# Side-chain swaps in a minibinder for a GntR family repressor

Our target was the GntR family transcriptional repressor for the pyruvate dehydrogenase complex, from Longimicrobium.

Target sequence: MEDRPGRVQRQSLSDELAQRVRRLIQQRDLQPGDRLPSILRLARDFGVAPPTVREALRKLEMLGVVDIRHGLGVFVGSDSDPLLVRNPFEGAPGARMLLDLVDARISIEPTCVALAAENATPAQLAALGALLDRAEEALPAAEAALNEANLGFHREIARASGNLVLHQLLDALGTAMRQEQRIVNHTRPLRERFHAEHLAILRALEQRDPAQAVERMRTHLEGVRQALLTAGSPDINPT

Starting binder: GPLSLAELMALYEEYEEEFMAALEEYDELAEDPDGDPEEVREIARIMFALGDVMEALEEEMEELMEEERQ

In silico complex, binder last:
């Protein structure tokens, strides 16, 4: 099947924008986690319409180059540097890869939370509390804000562990974790249950109880795993 | 009356400047071993509120741009 003359522009525009964003990151020496210019600023600078920029940024997020944080903006992603570990979740992960993600989280996050129980400063515990306050505010209706606050909670625990490598690993999983969050928080009983579990984890951190924090994190992540398995079987969802 | 696209963009940039200042303060306080927990909570609340305003402005600008393309 041959392309018509002129069709290269549609495909190459997304690729061109991706390259220009990578060059911007390099030229300004932006690091993973740094904020990129707004979509409107990028649209103006690149001479394209804002919806075109959004589409390009979604493609870059699938590649791990940027991290779109609902309500906070667009940030440099963990895979923006070619020397970083490549994100195995490029594209939309299927159900099997989301289960593999949770299994990886079960291997990593209990260690993060054990270390955070010992190492988190009072300021870091307050930051975790602020994320759960944001999540609680979003429980009734705001799925995207809830999912971003929940992701931030797990990421900030990894930061509070004091282990830079564990923090970077959790950051690398962020895009796939967003998709996981959307699935498991779809029903209100599930998102309320998981929020209560997050509050229980924070309480264990505040009490400086690593064993309880580990137990609560493992139980929480196994619940996430079960929710993903249930979502793969639509006939068990009520009407 | 309703704000023009240029006015919305200018307002967005003003909020973006305030948001970036709040985010920087939040990061500094959260990473400071002696950081005041109450200040972290307050700046986080402010940062999230600013982000919500920016998102609402983005949605309004996108709607206006779609109308102009029609």
């Amino acid at each position: 099947m041959e392309d018509r003359p002129g069709r290269v522009q549609r495909q190459s525009l997304s690729d061109e924008l991706a390259q220009r964003v990578r060059r911007l990151i390099q030229q300004r020496d932006l690091q993973p986690g740094d904020r990129l210019p707004s979509i409107l600023r990028l649209a103006r600078d690149f001479g394209v319409a804002p919806p075109t920029v959004r589409e390009a940024l979604r493609k870059l997020e699938m590649l791990g180059v940027v991290d779109i944080r609902h309500g906070l903006g667009v940030f440099v992603g963990s895979d923006s540097d070619p020397l970083l570990v490549r994100n195995p979740f490029e594209g939309a992960p299927g159900a099997r890869m989301l289960l593999d993600l949770v299994d990886a989280r079960i291997s990593i996050e209990p260690t993060c939370v054990a270390l955070a129980a010992e190492n988190a400063t009072p300021a870091q515990l307050a930051a975790l509390g602020a994320l759960l306050d944001r999540a609680e505010e979003a429980l009734p209706a705001a799925e995207a804000a809830l999912n971003e606050a929940n992701l931030g909670f797990h990421r900030e625990i990894a930061r509070a562990s004091g282990n830079l490598v564990l923090h970077q690993l959790l950051d690398a999983l962020g895009t796939a974790m967003r998709q996981e969050q959307r699935i498991v928080n779809h029903t209100r009983p599930l998102r309320e249950r998981f929020h209560a579990e997050h509050l229980a984890i924070l309480r264990a951190l505040e009490q400086r109880d690593p064993a309880q924090a580990v137990e609560r994190m493992r139980t929480h992540l196994e619940g996430v795993r079960q929710a993903l398995l249930t979502a793969g079987s639509p006939d068990i969802n009520p009407t | 009356g309703p704000l023009s696209l240029a006015e919305l963009m200018a307002l967005y940039e003003e909020y973006e400047e305030e948001f970036m200042a709040a985010l920087e303060e939040y990061d500094e306080l959260a990473e400071d071993p002696d950081g005041d927990p109450e200040e972290v909570r307050e700046i986080a609340r402010i940062m999230f509120a600013l982000g919500d305003v920016m998102e609402a402005l983005e949605e309004e600008m996108e709607e206006l741009m779609e109308e102009e393309r029609q």

Every structure and outcome here was computed by prediction, and none was measured.

## Variant 1: Y12S/R41Y/G51S/D52Q

We began with binder Tyr12, which rested on target Ser38, and Arg41 and Asp52, which formed salt bridges with target Asp133 and Arg134, respectively. Gly51 had no lasting contact. Computed binding went down, and the binder could not be placed reliably. Losing the charge pairs may have contributed.

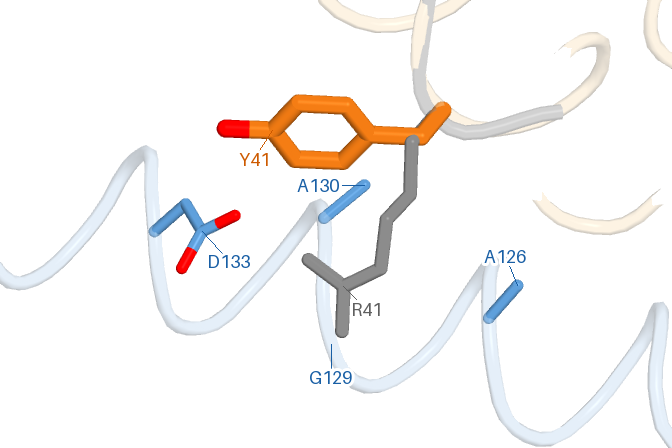
R41Y overlaid on the earlier pose near target Gly129 and Asp133, with the old side chain gray, the new one orange and the target blue. Throughout, dashed lines are the polar contacts of just the one model drawn; the discussion ignores those that don't recur across predictions.

## Variant 2: E13T

Glu13, on the binder's first helix, paired with target Arg44. With threonine there, computed binding fell and the pose became uncertain. A short, neutral side chain cannot make that salt bridge, which probably explains the loss.

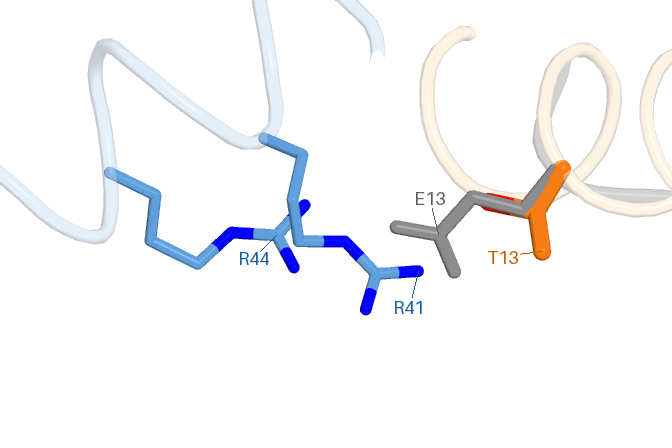
E13T overlaid on the earlier pose beside target Arg41 and Arg44.

## Variant 3: R41L

On the binder's second helix, Arg41 lay against target Gly129 and bridged to Asp133. The swap lowered computed binding, leaving no dependable pose. Leucine offers hydrocarbon for packing, but the aspartate apparently needed a positive partner.

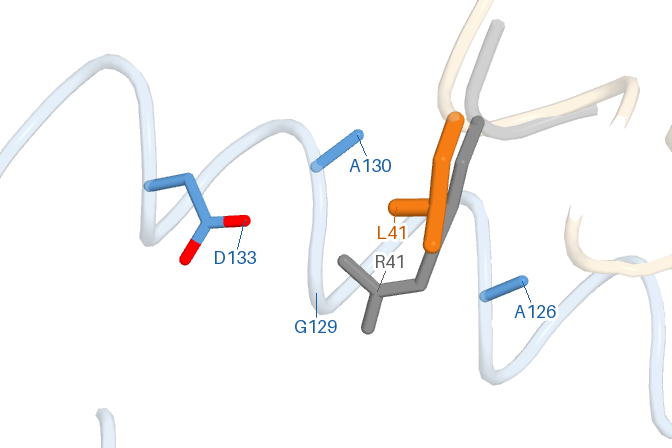
R41L near target Ala126, Gly129, Ala130 and Asp133.

## Variant 4: M9W/E16Y/E31Y/R41N

Binder Met9 touched target Leu40, and Glu16 grazed Ser38. The binder's Glu31 and Arg41 paired with target Arg159 and Asp133. Down went computed binding, with no clear placement. Either the added aromatic bulk or the missing charges could have been responsible.

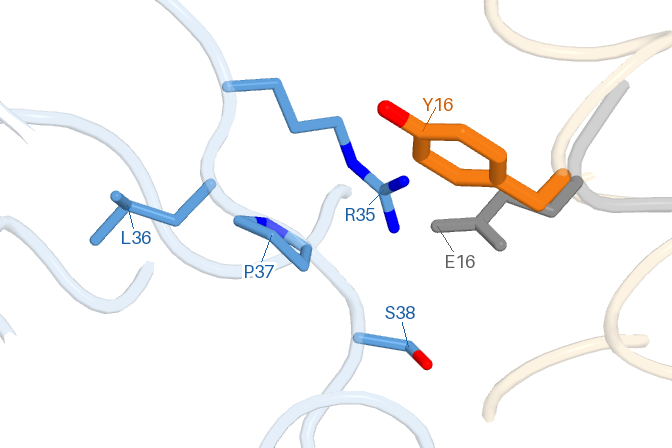
E16Y overlaid on the earlier pose near target Arg35 and Ser38.

## Variant 5: E16P/R41L/E58L/R69H

Here binder Glu16 brushed target Ser38, Arg41 paired with target Asp133, and Glu58 with target Arg54. Arg69 had no regular partner. Computed binding dropped, and the pose was unresolved. R41L had already hurt alone, and a helix-disrupting proline may have added strain.

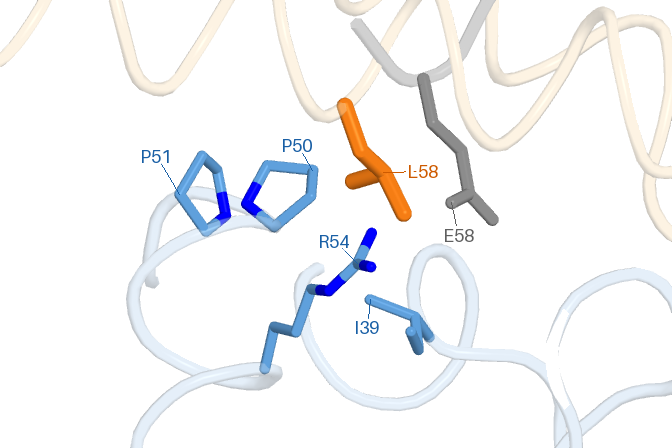
E58L near target Pro50 and Arg54.

## Variant 6: E13Y/P33M/F48H/E62D

Binder Glu13 bridged to target Arg44, Pro33 skimmed Thr121, and Phe48 lay on Leu131 and Arg134. Binder Glu62 made no steady contact. This set reduced computed binding and gave no trustworthy pose. Removing the acid at 13 was one plausible cause, and the more polar ring at 48 another.

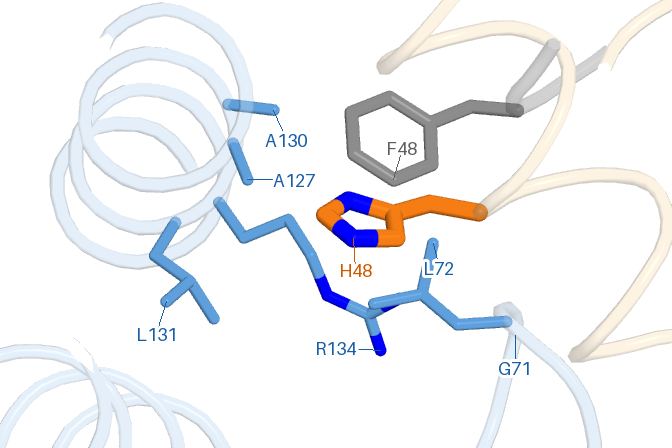
F48H near target Leu131 and Arg134.

## Variant 7: P33Q

Pro33, in the loop between the binder's helices, only just reached target Thr121. Computed binding declined, and placement became unreliable. So faint a contact does not explain that, though proline may have stiffened the turn.

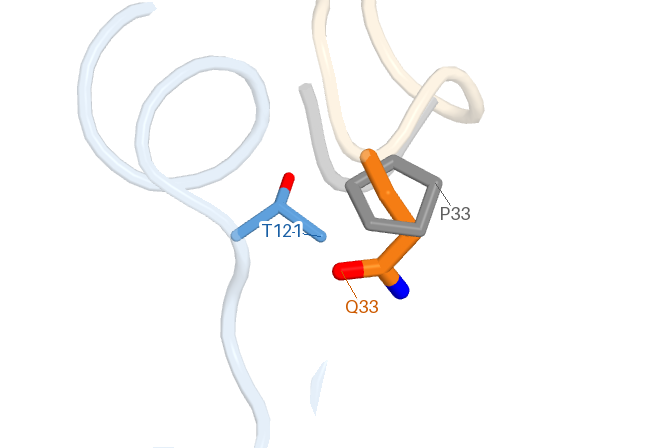
P33Q beside target Thr121.

## Variant 8: A30R

Near the end of the binder's first helix, Ala30 lightly touched target Thr121, Ala123, Gln124 and Ala127. Computed binding went up sharply, and this became the best design so far.

Arg30 packed against target Ala127, Glu156 and Arg159 and formed a salt bridge with Glu156. Its length apparently reached a charge that alanine could not, outweighing any repulsion from nearby Arg159.

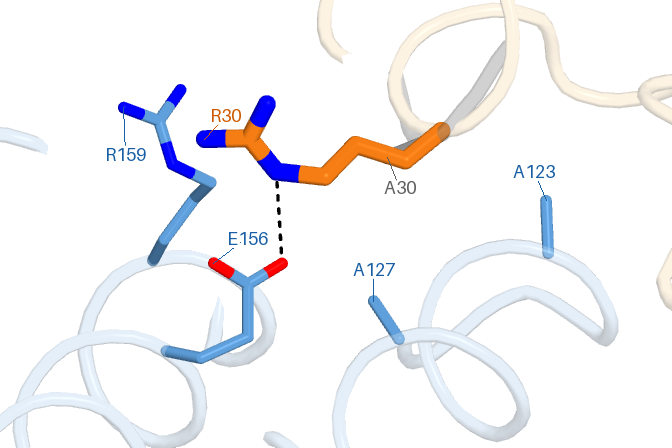
A30R among target Ala127, Glu156 and Arg159.

## Variant 9: E16K/R30G/A44G/M54F

With Arg30 carried forward, binder Glu16 hydrogen-bonded to target Ser38, while Arg30 itself held Glu156. Binder Ala44 grazed target Ala130, and Met54 had no stable contact. Computed binding plunged, and no convincing pose remained. Losing Arg30 likely mattered, though the glycines could also have loosened the helices.

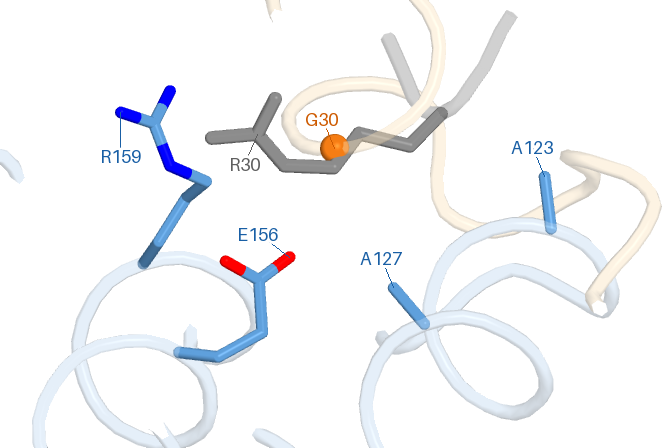
R30G overlaid on the earlier pose near target Ala127, Glu156 and Arg159.

## Variant 10: P37V/F48M/D52N/M54I

Binder Pro37 sat on target Pro122, and Met54 had no consistent partner. The binder's Phe48 and Asp52 both engaged target Arg134, through packing and charge respectively. Computed binding fell steeply, with the pose in doubt. Perhaps Arg134 needed its ring or its acid, but the swaps were not separated.

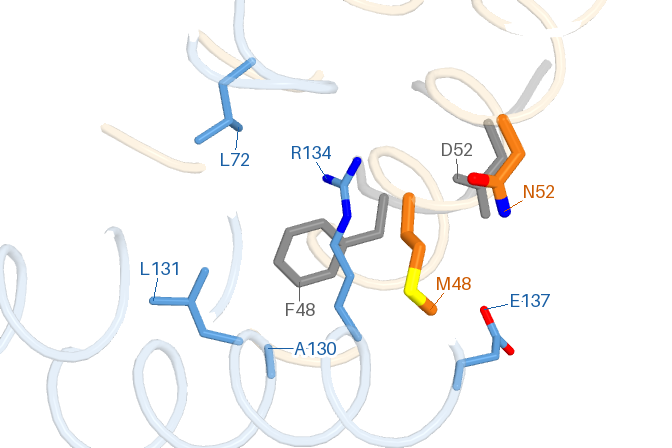
F48M and D52N near target Leu131 and Arg134.

## Variant 11: R41L

This swap returned, now alongside Arg30. Binder Arg41 had been packing on target Ala126 and Gly129 and pairing with Asp133. Again, computed binding went down. This time we could see Leu41 nestled against target Ala126 and Ala130, suggesting that hydrophobic contact did not repay the lost salt bridge.

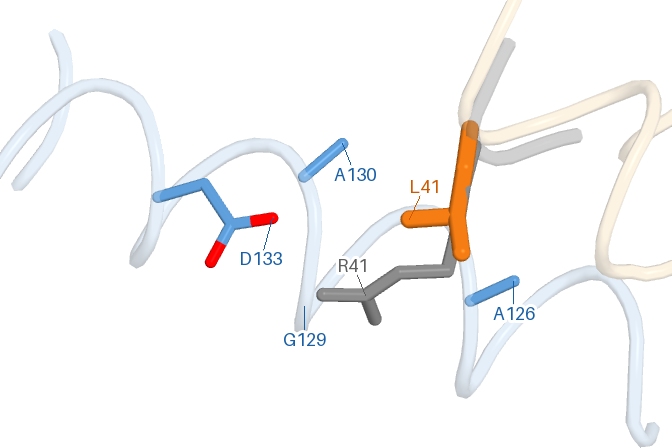
R41L beside target Ala126, Ala130 and Asp133.

## Variant 12: V40W

Binder Val40 fitted against Ala123, Ala126 and Ala127 on a target helix. Tryptophan brought a large fall in computed binding and no credible pose. Alanines let a neighboring helix approach closely, so there was probably no room for the bulky indole.

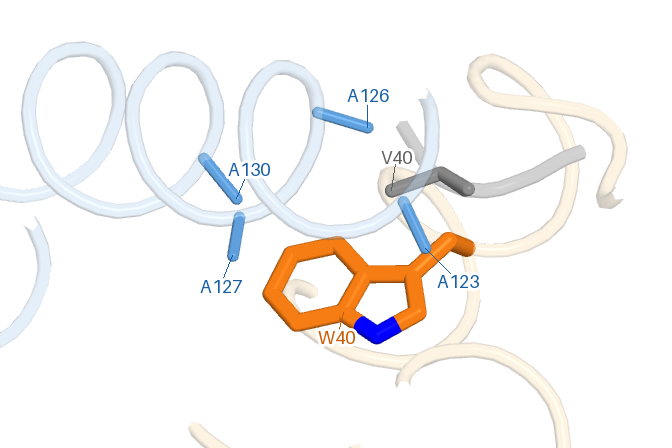
V40W facing target Ala123, Ala126 and Ala127.

## Variant 13: E13D/L23M/A56E/M61V

Binder Glu13 paired with target Arg44, and Met61 touched target Leu40. Neither Leu23 nor Ala56 held a contact. Computed binding rose, making this the best design so far, with all four swaps carried forward.

Binder Asp13 now bridged to target Arg41 as well as Arg44. Met23 reached target Arg35 and the strand residues Leu72 and Phe75. Val61 kept the Leu40 contact, and Glu56 found no partner. Elsewhere, binder Met9 gained contact with target Arg44, Glu16 with Arg41, and Glu58 with Leu40. Flexible methionine and a better-placed acid may both have helped, though neither was tested alone.

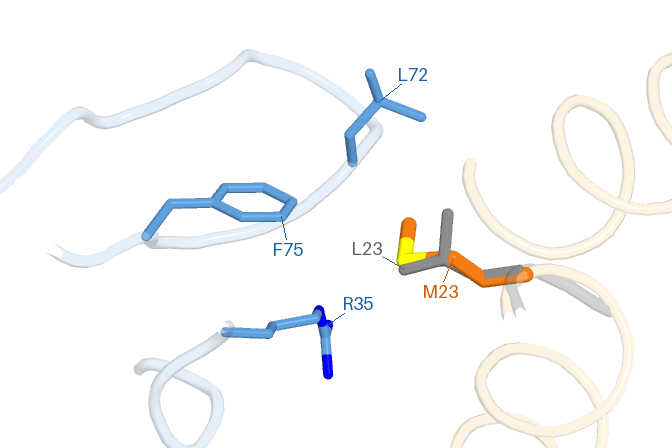
L23M near target Arg35, Leu72 and Phe75.

## Variant 14: E16D/D32L/F48Q/E58M

By now, binder Glu16 bridged to target Arg35 and Arg41 and hydrogen-bonded to Ser38. Binder Asp32 grazed target Ala123, Phe48 lay on Leu72 and Arg134, and Glu58 touched Leu40. Computed binding sank a long way, without a settled pose. Aspartate may have been too short at 16, or glutamine too polar at 48.

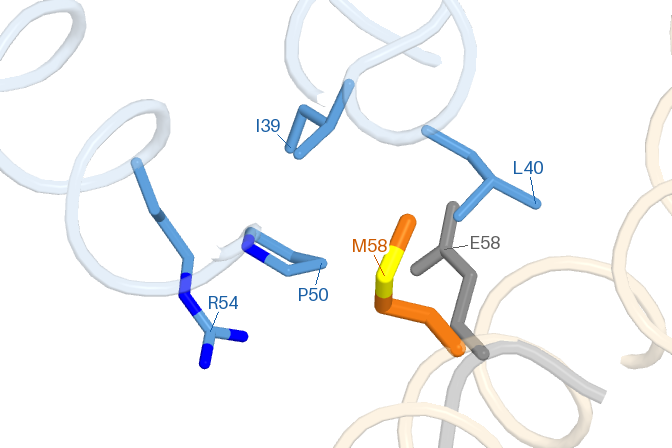
E58M near target Leu40, Pro50 and Arg54.

## Variant 15: M9L/D13S/F48Y/E62F

Binder Met9 leaned on target Arg44, Asp13 paired with Arg41 and Arg44, and Phe48 covered Leu72 and Arg134. Binder Glu62 touched target Pro50 and bridged to Arg54. The result was a large drop in computed binding.

Binder Leu9 scarcely reached target Leu40, and Ser13 lost its partners. Tyr48 kept its packing, while Phe62 spread across target Ile39, Leu40, Pro50, Pro51 and Arg54. Binder Glu59 picked up target Arg54, and Glu55 the Gly71 backbone. These gains apparently could not offset the losses, which included the salt bridges at 13.

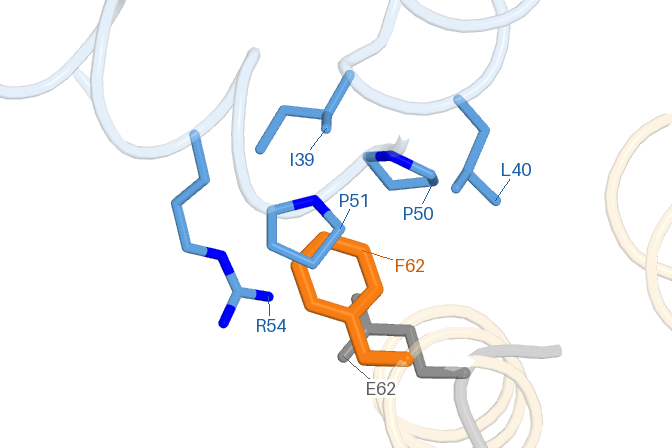
E62F among target Ile39, Leu40, Pro50, Pro51 and Arg54.

## Variant 16: E16H/E55D/E58D/V61E

Binder Glu16 engaged target Arg35, Ser38 and Arg41, and Glu55 hydrogen-bonded to His70. The binder's Glu58 and Val61 both rested on target Leu40. Computed binding went down heavily.

Binder His16 merely packed on target Arg35. Asp55 kept target His70 and added Gly71, Asp58 only brushed Ser38 and Leu40, and Glu61 stayed on Leu40. Binder Tyr12 lost target Leu40, Asp13 lost Arg44, and Met23 lost Leu72. Removing the acid at 16 may have weakened the first helix's hold.

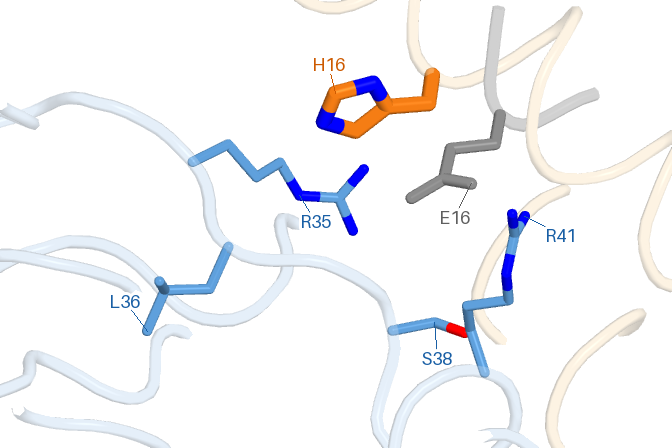
E16H near target Arg35, Ser38 and Arg41.

## Variant 17: M9R/R30K/E58R/E62L

Binder Met9 and Glu58 touched target Arg44 and Leu40, while Arg30 and Glu62 paired with target Glu156 and Arg54. Computed binding tumbled, and the binder had no reliable placement. The added arginines probably met repulsion from this arginine-rich surface, so we could not judge lysine at 30 separately.

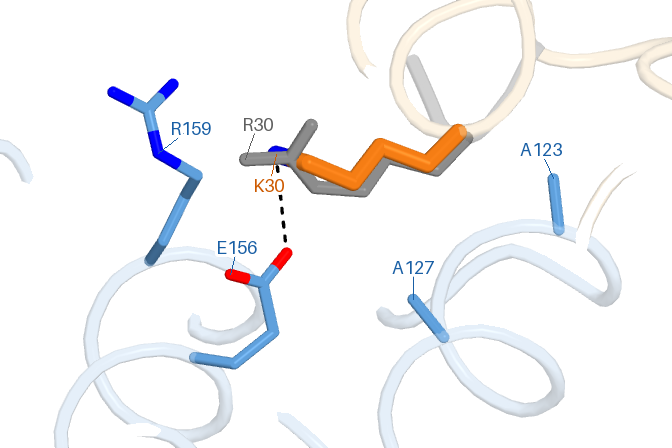
R30K near target Ala127, Glu156 and Arg159.

## What the target wants from a binder

The overall best was variant 13, which carried E13D/L23M/A30R/A56E/M61V. Its computed binding was far above the start, and its interface was predicted with confidence.

Final binder: GPLSLAELMALYDEYEEEFMAAMEEYDELREDPDGDPEEVREIARIMFALGDVMEELEEEVEELMEEERQ

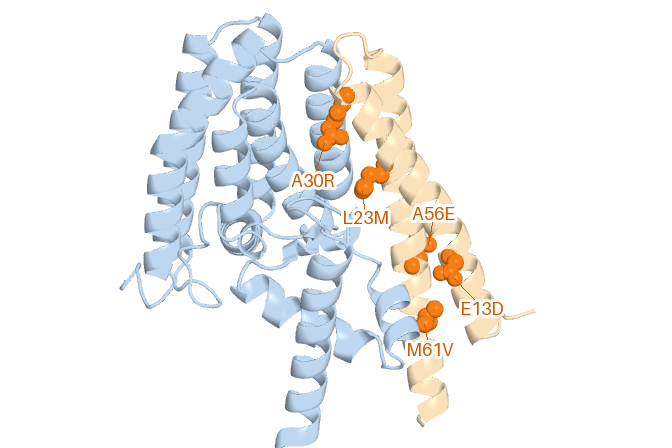
The whole final complex, with the target pale blue, the binder pale orange and side chains that differ from the start as orange spheres.

The predictions favored matching charge patch by patch. The clearest evidence was for arginine at binder positions 30 and 41, facing target Glu156 and Asp133, and for an acid at 13, facing target Arg41 and Arg44. Binder acids at 16, 31, 52 and 62 also paired with target arginines, but were only changed in groups.

Between those charges, the predictions favored a close fit: compact Val40 against the target's alanines, a ring at 48 over target Leu72 and Arg134, and Met23 against target Leu72 and Phe75. Support for the last two came only from combined swaps. Proline was also preferred to glutamine in the binder's loop at 33.

The predictions argued against bulk at 40, against trading salt bridges for hydrophobic contact and, more tentatively, against adding positive charge near the target's arginines.